# Reading an Antibody Interface on a Bacterial Dehydratase

The target is a 3-hydroxyacyl-[acyl-carrier-protein] dehydratase from Bacteroidota, and the binder is an antibody Fv. Every structure and outcome below is a computed prediction; none of it was measured in an assay.

Target sequence: MKLNGDFYDLVASLPASAGVVYGFDVKLNPEHMIYKAHFPGYPVTPGVCLLQMAAELASIAENRLLEAHIVKNMKFTDVVSPERDTRLTFIFTSRVPVEGTGVKVQGEIIETGCPERVFSKFSLTLTDRNF

Starting binder, heavy chain (HC) then light chain (LC): VH: EVQLLESGPGLVKPSQTLSLTCTVSGGSISIKYLSWSWIRQHPGKGLEWIGYIYSSGNTSYNPSLKSRVAMSVDTSKNQFSLTLSSVTAADTAVYYCARLNQLFLWFDIWGQGTLVTVSS VL: DIQMTQSPSSLSASVGDRVTIACRASQSIGNYLNWYQQKPGKAPKLLIYAADVLQSGVPSRFSGSGSGTDFTLTISSVRPEDFATYFCQQYLQEPFTFGQGTKVDIK

Co-folded model of the target and the binder:
């Protein structure tokens, strides 16, 4: 499932001087059907959507079609409300190649402009969609 | 709400050291991806970035001022400081402290500014 | 150092006018440009980052455009609260440098 351009839009890439491996400023679509179908009345961003966004953004940065193979750890430390939290920054703090054409990434999701507000920390193994 | 406030003498004699402190309130100085900056505005001119400091003590300075500038941080007081040595009339300016977002490289929260006049 | 040059240095506008401010970098800076508003006696306030992205809480009458060396801040319909000085700032590399400012006065 592709969420980029539908569930969220990429607003900007972080500059190389930011001292992270790579990072992205994104804007959620609060009117998206996922919010109406999953949580009518109390909309929250599903954790599986945040995971898929991380994989899609890593695919952009790696210039590869990557998918989440192993979720080693993904902690949700605050709720992403589409009513107040439409701007997120995905920060990738490490990348390590692994055997079999994969990459391990670690990162976090923060409120754009407010890095003390952390929504999630993740550690994922991503693999090419080779066939 | 995070607020920054500059303090220090408003008048400094030529050849002396200008010394300023910025107090951070409403939030911690020790936040990941944030650094703490000094920026000055000369009369009738634009803004000049002086430097920044992380809560770890790591610094970066404008090369034009590097030989005369030192910055420090005191995390227990939630403060950071600037010294500028061997001042001249050319150092007369409004001095701002500002929070630098190191991810986007913008200065998103500024103090009110303090005028420092260098005069005999 | 990357030099930032703004034009005009000042302009006069009536409420409702469209205002355009130019910023030119001495070398290509991609889209690594911020815009600030400074009212008299006050500190600058961030309006726009990455050349064209509005900061949260900034009215939609403000917009930014450009890339490389030539950038524009536009106010589509000036309001009384918009009379201020506007600065561009590059962040491609240190030292971070600012334009000299453009003062927007009431006509």
């Amino acid at each position: 499932m592709k969420l980029n351009g539908d569930f969220y839009d990429l607003v900007a890439s972080l500059p190389a001087s930011a001292g992270v491996v790579y990072g992205f400023d994104v804007k959620l679509n609060p009117e998206h059907m996922i919010y109406k179908a999953h949580f009518p009345g109390y909309p929250v961003t599903p954790g599986v959507c945040l995971l898929q966004m991380a994989a899609e953004l890593a695919s952009i940065a790696e210039n590869r079609l990557l998918e989440a193979h192993i979720v080693k750890n993904m902690k949700f430390t605050d709720v992403v409300s589409p009513e107040r939290d439409t701007r997120l920054t995905f920060i990738f703090t490490s990348r390590v190649p692994v055997e079999g054409t994969g990459v391990k990434v670690q990162g976090e999701i923060i409120e754009t402009g407010c890095p003390e507000r952390v929504f999630s920390k993740f550690s994922l193994t991503l693999t090419d969609r080779n066939f | 709400e995070v607020q920054l406030l500059e303090s220090g003498p408003g008048l400094v004699k030529p050849s002396q050291t200008l010394s300023l402190t910025c107090t951070v309130s409403g939030g911690s100085i020790s936040i990941k991806y944030l650094s703490w900056s000094w920026i000055r505005q000369h009369p009738g001119k634009g803004l000049e970035w002086i430097g920044y400091i992380y809560s770890s003590g790591n610094t970066s300075y404008n090369p034009s001022l590097k030989s005369r500038v030192a910055m420090s941080v005191d995390t227990s007081k939630n403060q950071f400081s600037l010294t500028l040595s061997s001042v001249t009339a050319a150092d007369t300016a409004v001095y701002y402290c500002a929070r630098l977002n190191q991810l986007f490289l913008w200065f998103d929260i500024w103090g009110q500014g303090t005028l420092v006049t260098v005069s005999s | 150092d990357i030099q930032m040059t703004q034009s005009p240095s000042s302009l006069s506008a009536s409420v409702g006018d469209r205002v355009t401010i130019a910023c030119r970098a001495s070398q290509s800076i991609g889209n690594y440009l911020n815009w600030y508003q400074q009212k008299p006696g006050k500190a600058p306030k961030l309006l726009i980052y990455a050349a064209d992205v509005l900061q949260s809480g900034v009215p939609s009458r403000f917009s930014g455009s450009g890339s490389g060396t030539d950038f524009t801040l536009t106010i589509s319909s000036v309001r009384p609260e918009d009379f201020a000085t506007y600065f561009c700032q590059q962040y491609l590399q240190e030292p971070f440098t600012f334009g000299q400012g453009t003062k927007v006065d009431i006509k």

Residues are numbered sequentially along each chain, not by an antibody scheme.

## The chemical problem

The site mixes greasy and charged surface. Target residues V11, L14, P15 and I91 invite nonpolar packing, while D25, R87, E108 and E116 call for polar or charged partners. In the starting model, HC Y33 packs on I91, E108 and P115 and hydrogen-bonds to E108, beside a salt bridge from HC K32 to E108. HC F104 packs on L14, D25, T89 and T112. LC Y32 and Y91 both pack on P15. Each round below alters the parent, the best design so far.

## Round 1: HC Y33->H

Following the Y33->H swap in CDR-H1, the complex with the target is predicted to be equally stable, so the parent stays. Y33 uses its ring against I91 and P115 and its polar group on E108. H33 keeps the packing on I91 and P115 but loses the contacts with E108. Histidine is smaller but still aromatic, which may be why the change is tolerated.

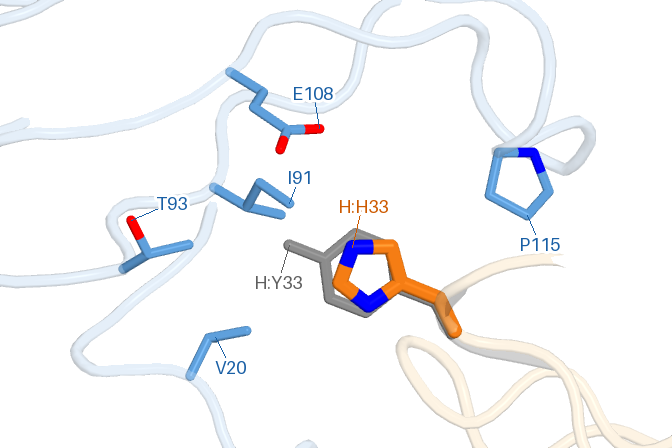
HC Y33->H near target residues V20, I91, T93, E108 and P115, with the old side chain gray, the new one orange and the target blue. Each close-up shows one of several predicted models, with close polar atoms joined by dashes; some don't hold up in repeat predictions, and the text doesn't count them.

## Round 2: LC Y32->E

With Y32->E in CDR-L1, the binder is predicted to bind the target more tightly, and E32 enters the parent. Y32 packs on P15; E32 makes only slight contact with P15, A16 and S17. These contacts do not explain the gain, though they suggest that an aromatic ring is not needed here.

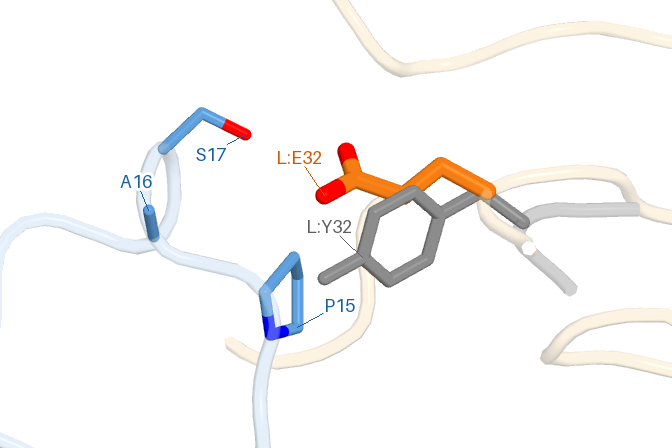
LC Y32->E near target residues P15, A16 and S17.

## Round 3: HC N101->D

In the N101->D variant, the predicted interaction with the target is greatly weakened, and the parent is kept. N101, in CDR-H3, only grazes G113 and P115, and D101 keeps just a faint touch on P115. The larger change is elsewhere: the binder shifts, and the contacts of HC K32 and Y33 with E108 disappear. The added negative charge, close to an acidic part of the target, may disfavor the original placement.

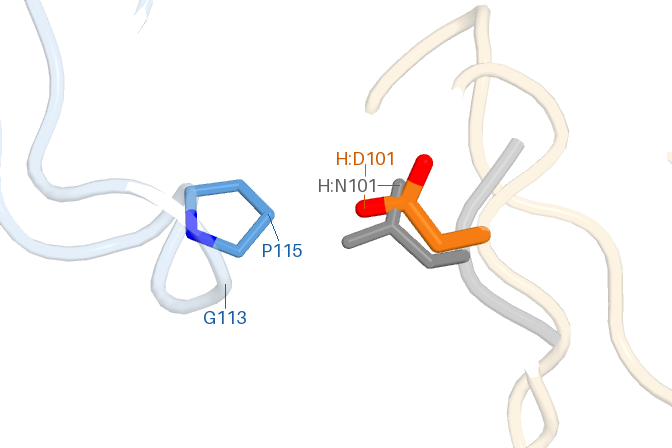
HC N101->D near target residues G113 and P115.

## Round 4: LC V53->A/Q55->K

Incorporating V53->A/Q55->K in CDR-L2 is predicted to boost affinity, and both swaps are carried forward. V53 packs on V11, whereas A53 only brushes it. Neither Q55 nor K55 holds a steady contact with the target. Nearby, LC Y49 gains packing on D25, perhaps because the smaller alanine leaves it more room. The two swaps were made together, so their shares cannot be separated.

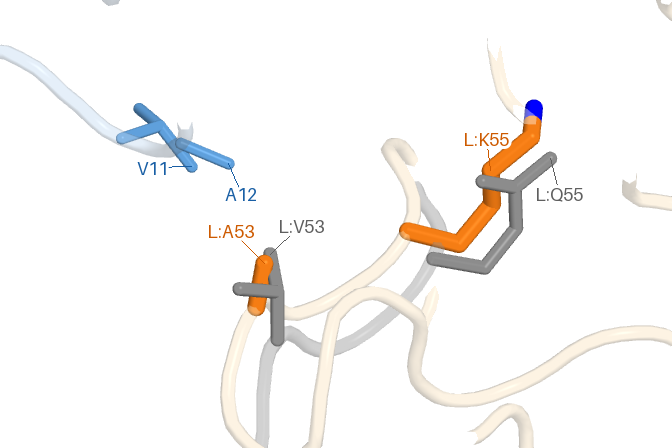
LC V53->A/Q55->K near target residues V11 and A12.

## Round 5: HC N101->D on the new parent

Following N101->D, now tried with the altered light chain, the complex is predicted to be much less stable, and the parent stays. N101's light touches on G113 and P115 vanish. Again the binder shifts, and K32 and Y33 lose their polar contacts with E108. The light-chain changes do not rescue D101, which fits the idea that its charge is poorly placed in this setting.

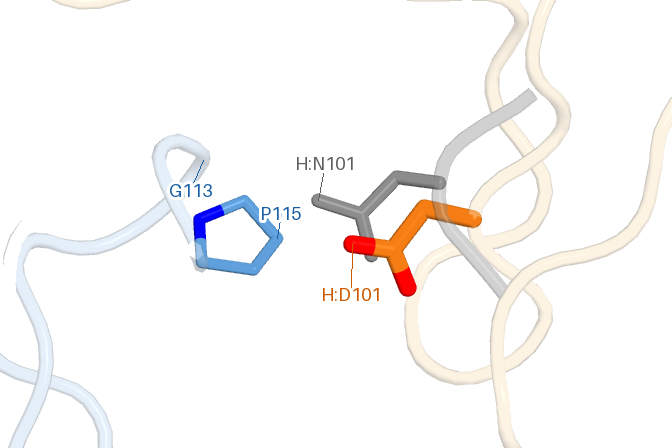
HC N101->D in the updated parent, near target residues G113 and P115.

## Round 6: HC W106->F/LC Y91->D

With W106->F/Y91->D, the binder is predicted to bind the target far less tightly, and the parent is retained. In the parent, HC W106 lies lightly against T112 and G113, while LC Y91 packs on P15. The variant has no reliably modelled placement, so its new contacts cannot be read. Replacing an aromatic ring with a charged aspartate beside a proline is a plausible cost, but the pair does not show which swap does the damage.

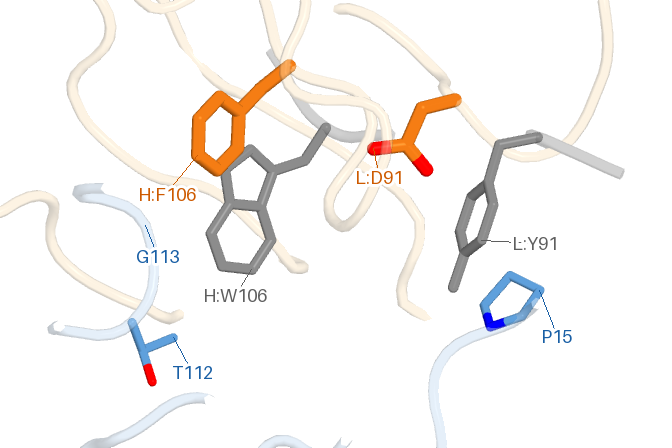
HC W106->F and LC Y91->D near target residues P15, T112 and G113.

## Round 7: HC N101->D/F104->H and LC D52->N

In the N101->D/F104->H/D52->N variant, the predicted interaction with the target is strengthened, and all three swaps join the parent. F104 packs on L14, D25, T89 and T112. H104 gives up the two threonines but keeps L14 and D25 and adds a hydrogen bond to D25. D101 only grazes G113, and position 52 of LC has no steady contact before or after. LC S56 gains packing on R87, while Y49 loses its hydrogen bond to R87. A polar ring facing an acid may help, but credit belongs to the trio, and the contacts do not show why D101 is acceptable here.

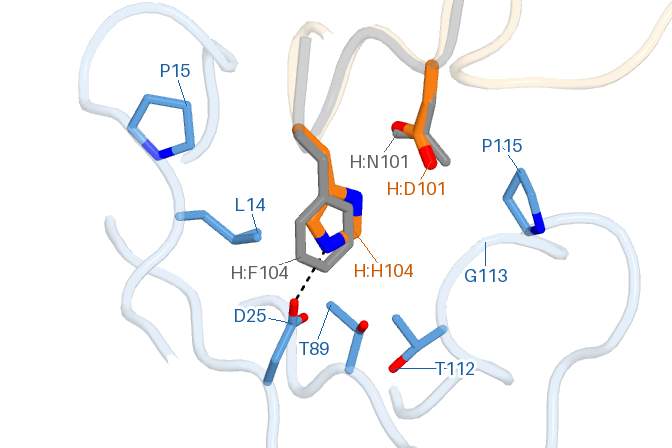
HC N101->D/F104->H near target residues L14, P15, D25, T89, T112, G113 and P115.

## Round 8: HC Y33->W

Incorporating Y33->W is predicted to reduce affinity sharply, and the parent stays. Y33 packs on I91 and P115 and hydrogen-bonds to E108. W33 packs more widely, on V20, I91, I110 and P115, and its backbone hydrogen-bonds to the backbone of A18. Yet the binder shifts, and the E108 contacts of both Y33 and K32 are lost. Tryptophan's bulk may be too much for the original arrangement.

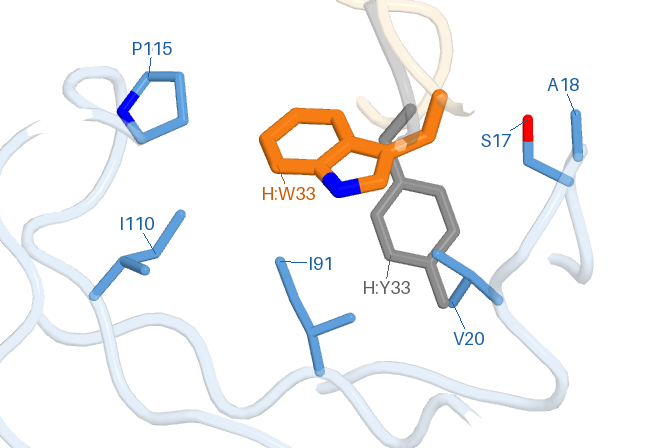
HC Y33->W near target residues S17, A18, V20, I91, I110 and P115, with the old binder laid onto the new pose.

## Round 9: HC D101->G/LC Y91->D

Following D101->G/Y91->D, the complex is predicted to be much less stable, and the parent is kept. D101 has only a slight contact with G113, while Y91 packs on P15. No dependable placement is predicted for the variant, so its contacts are unknown. Losing the ring on P15 may matter, but the pair cannot assign the blame.

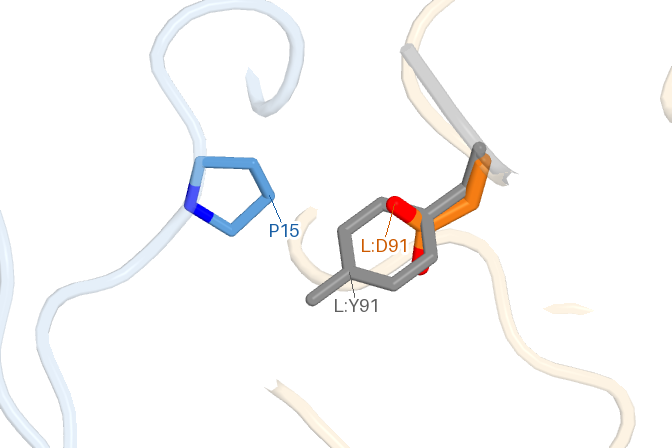
LC Y91->D near target residue P15, with the variant laid onto the earlier design's pose.

## Round 10: LC A50->G/S56->F

With A50->G/S56->F in CDR-L2, the binder is predicted to bind the target far less tightly, and the parent stays. A50's slight contact with A12 disappears in G50. S56 packs on R87, and so does the much larger F56. HC L105 even gains packing on S17. The contacts do not account for so large a loss, and the two swaps are not separated.

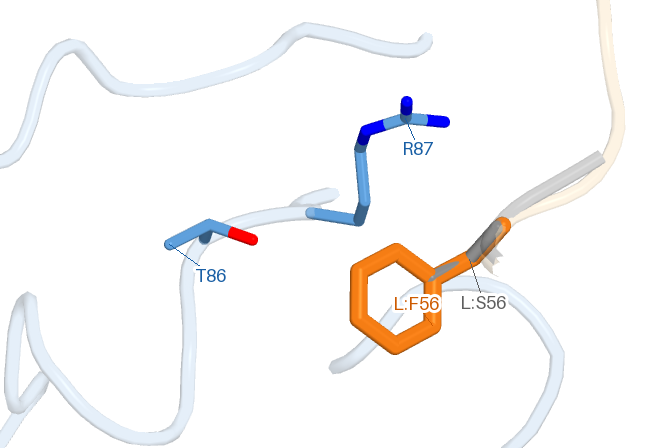
LC S56->F near target residues T86 and R87.

## Round 11: LC Y91->L

In the Y91->L variant, the predicted interaction with the target is greatly weakened, and the parent stays. This time position 91 changes alone. Y91 packs on P15; L91 has no steady contact with the target. The binder shifts, and HC K32 and Y33 lose their contacts with E108. Leucine is nonpolar but not aromatic, so greasiness alone does not seem to replace the tyrosine ring.

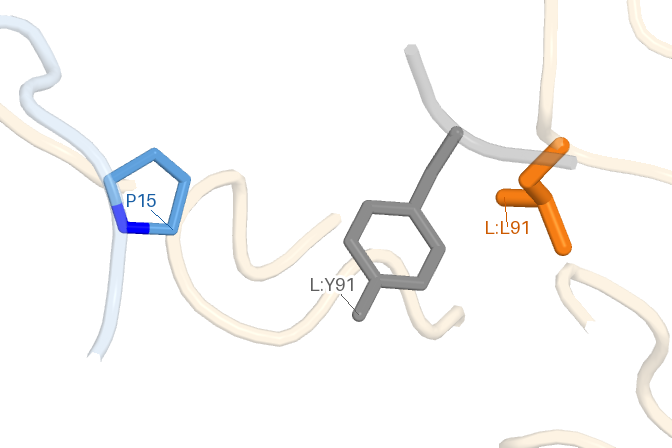
LC Y91->L near target residue P15.

## Round 12: HC Y33->A/D101->R

Incorporating Y33->A/D101->R is predicted to reduce affinity sharply, and the parent is retained. A33 keeps packing on P115 but loses I91 and the hydrogen bond to E108. R101 gains a salt bridge with E116 and a hydrogen bond to the backbone of G113. Meanwhile, K32 loses its salt bridge with E108. The new charge pairing evidently does not offset the pair's other losses, among which the missing tyrosine ring is a likely contributor.

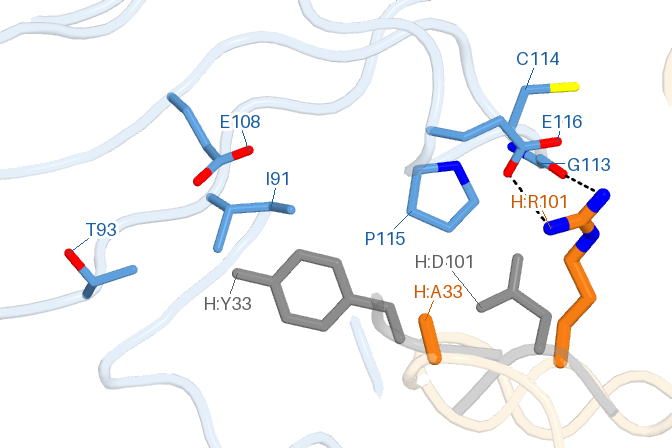
HC Y33->A/D101->R near target residues I91, T93, E108, G113, C114, P115 and E116.

## Round 13: HC L34->I/LC Y49->F

Following L34->I/Y49->F, the complex is predicted to be equally stable, so the parent stays. L34 and I34 both pack on P115, as expected for side chains of similar size and greasiness. Y49 packs on A12 and D25 and hydrogen-bonds to D25; F49 loses that bond and packs on V11 and A12 instead. Nonpolar contact may make up for the lost polar one.

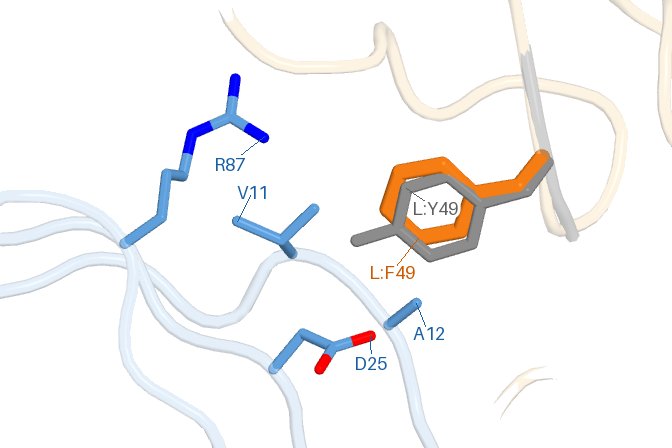
LC Y49->F near target residues V11, A12, D25 and R87.

## Round 14: LC L92->Y

With L92->Y in CDR-L3, the binder is predicted to bind the target just as tightly, and the parent stays. L92 only grazes S17, and Y92 has no steady contact. With so little at stake in either form, a neutral result is unsurprising.

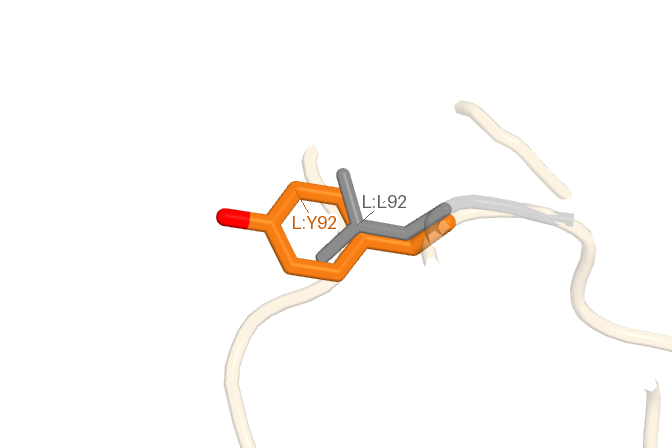
LC L92->Y, with no target residue close enough to be drawn.

## The final design

The best design is the parent set in round 7, carrying HC N101->D/F104->H and LC Y32->E/D52->N/V53->A/Q55->K. It is predicted to bind far better than the starting binder.

Final binder, heavy chain then light chain: VH: EVQLLESGPGLVKPSQTLSLTCTVSGGSISIKYLSWSWIRQHPGKGLEWIGYIYSSGNTSYNPSLKSRVAMSVDTSKNQFSLTLSSVTAADTAVYYCARLDQLHLWFDIWGQGTLVTVSS VL: DIQMTQSPSSLSASVGDRVTIACRASQSIGNELNWYQQKPGKAPKLLIYAANALKSGVPSRFSGSGSGTDFTLTISSVRPEDFATYFCQQYLQEPFTFGQGTKVDIK

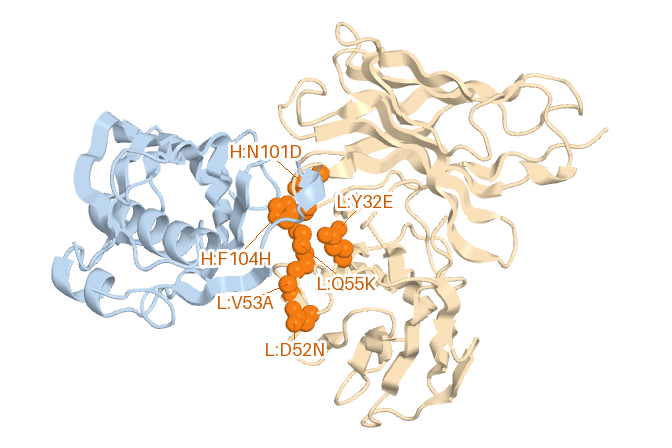
The whole final complex, with the target pale blue, the binder pale orange and the side chains that differ from the start shown as orange spheres.

## What this target wants from a binder

The predictions favor a medium-sized aromatic residue at HC 33, against I91 and P115. Tyrosine and histidine rank alike, tryptophan alone does much worse, and alanine fails in a pair. HC K32 was never changed, but its salt bridge with E108 is absent from every failed variant whose contacts could be read, except the CDR-L2 pair of round 10. It is worth preserving.

At LC 91, the predictions favor tyrosine on P15. Leucine fails alone, and aspartate fails in both pairs that include it. At LC 32, also near P15, glutamate is preferred to tyrosine, so one proline does not call for the same side chain from every direction.

Near D25, histidine at HC 104 is a promising polar partner, though it was tested only with two other swaps. HC 101 depends on context: aspartate fails twice alone but is accepted in that trio, while glycine and arginine appear only in failed pairs. In CDR-L2, the combination of A53 and K55 is favored, and enlarging S56 to phenylalanine while trimming A50 is best avoided. HC 34, LC 49 and LC 92 look tolerant of the similar or weakly engaged residues tried there. The broad lesson is to keep the aromatic and charged anchors in register before seeking extra contacts, since several variants gain contacts and still rank far worse.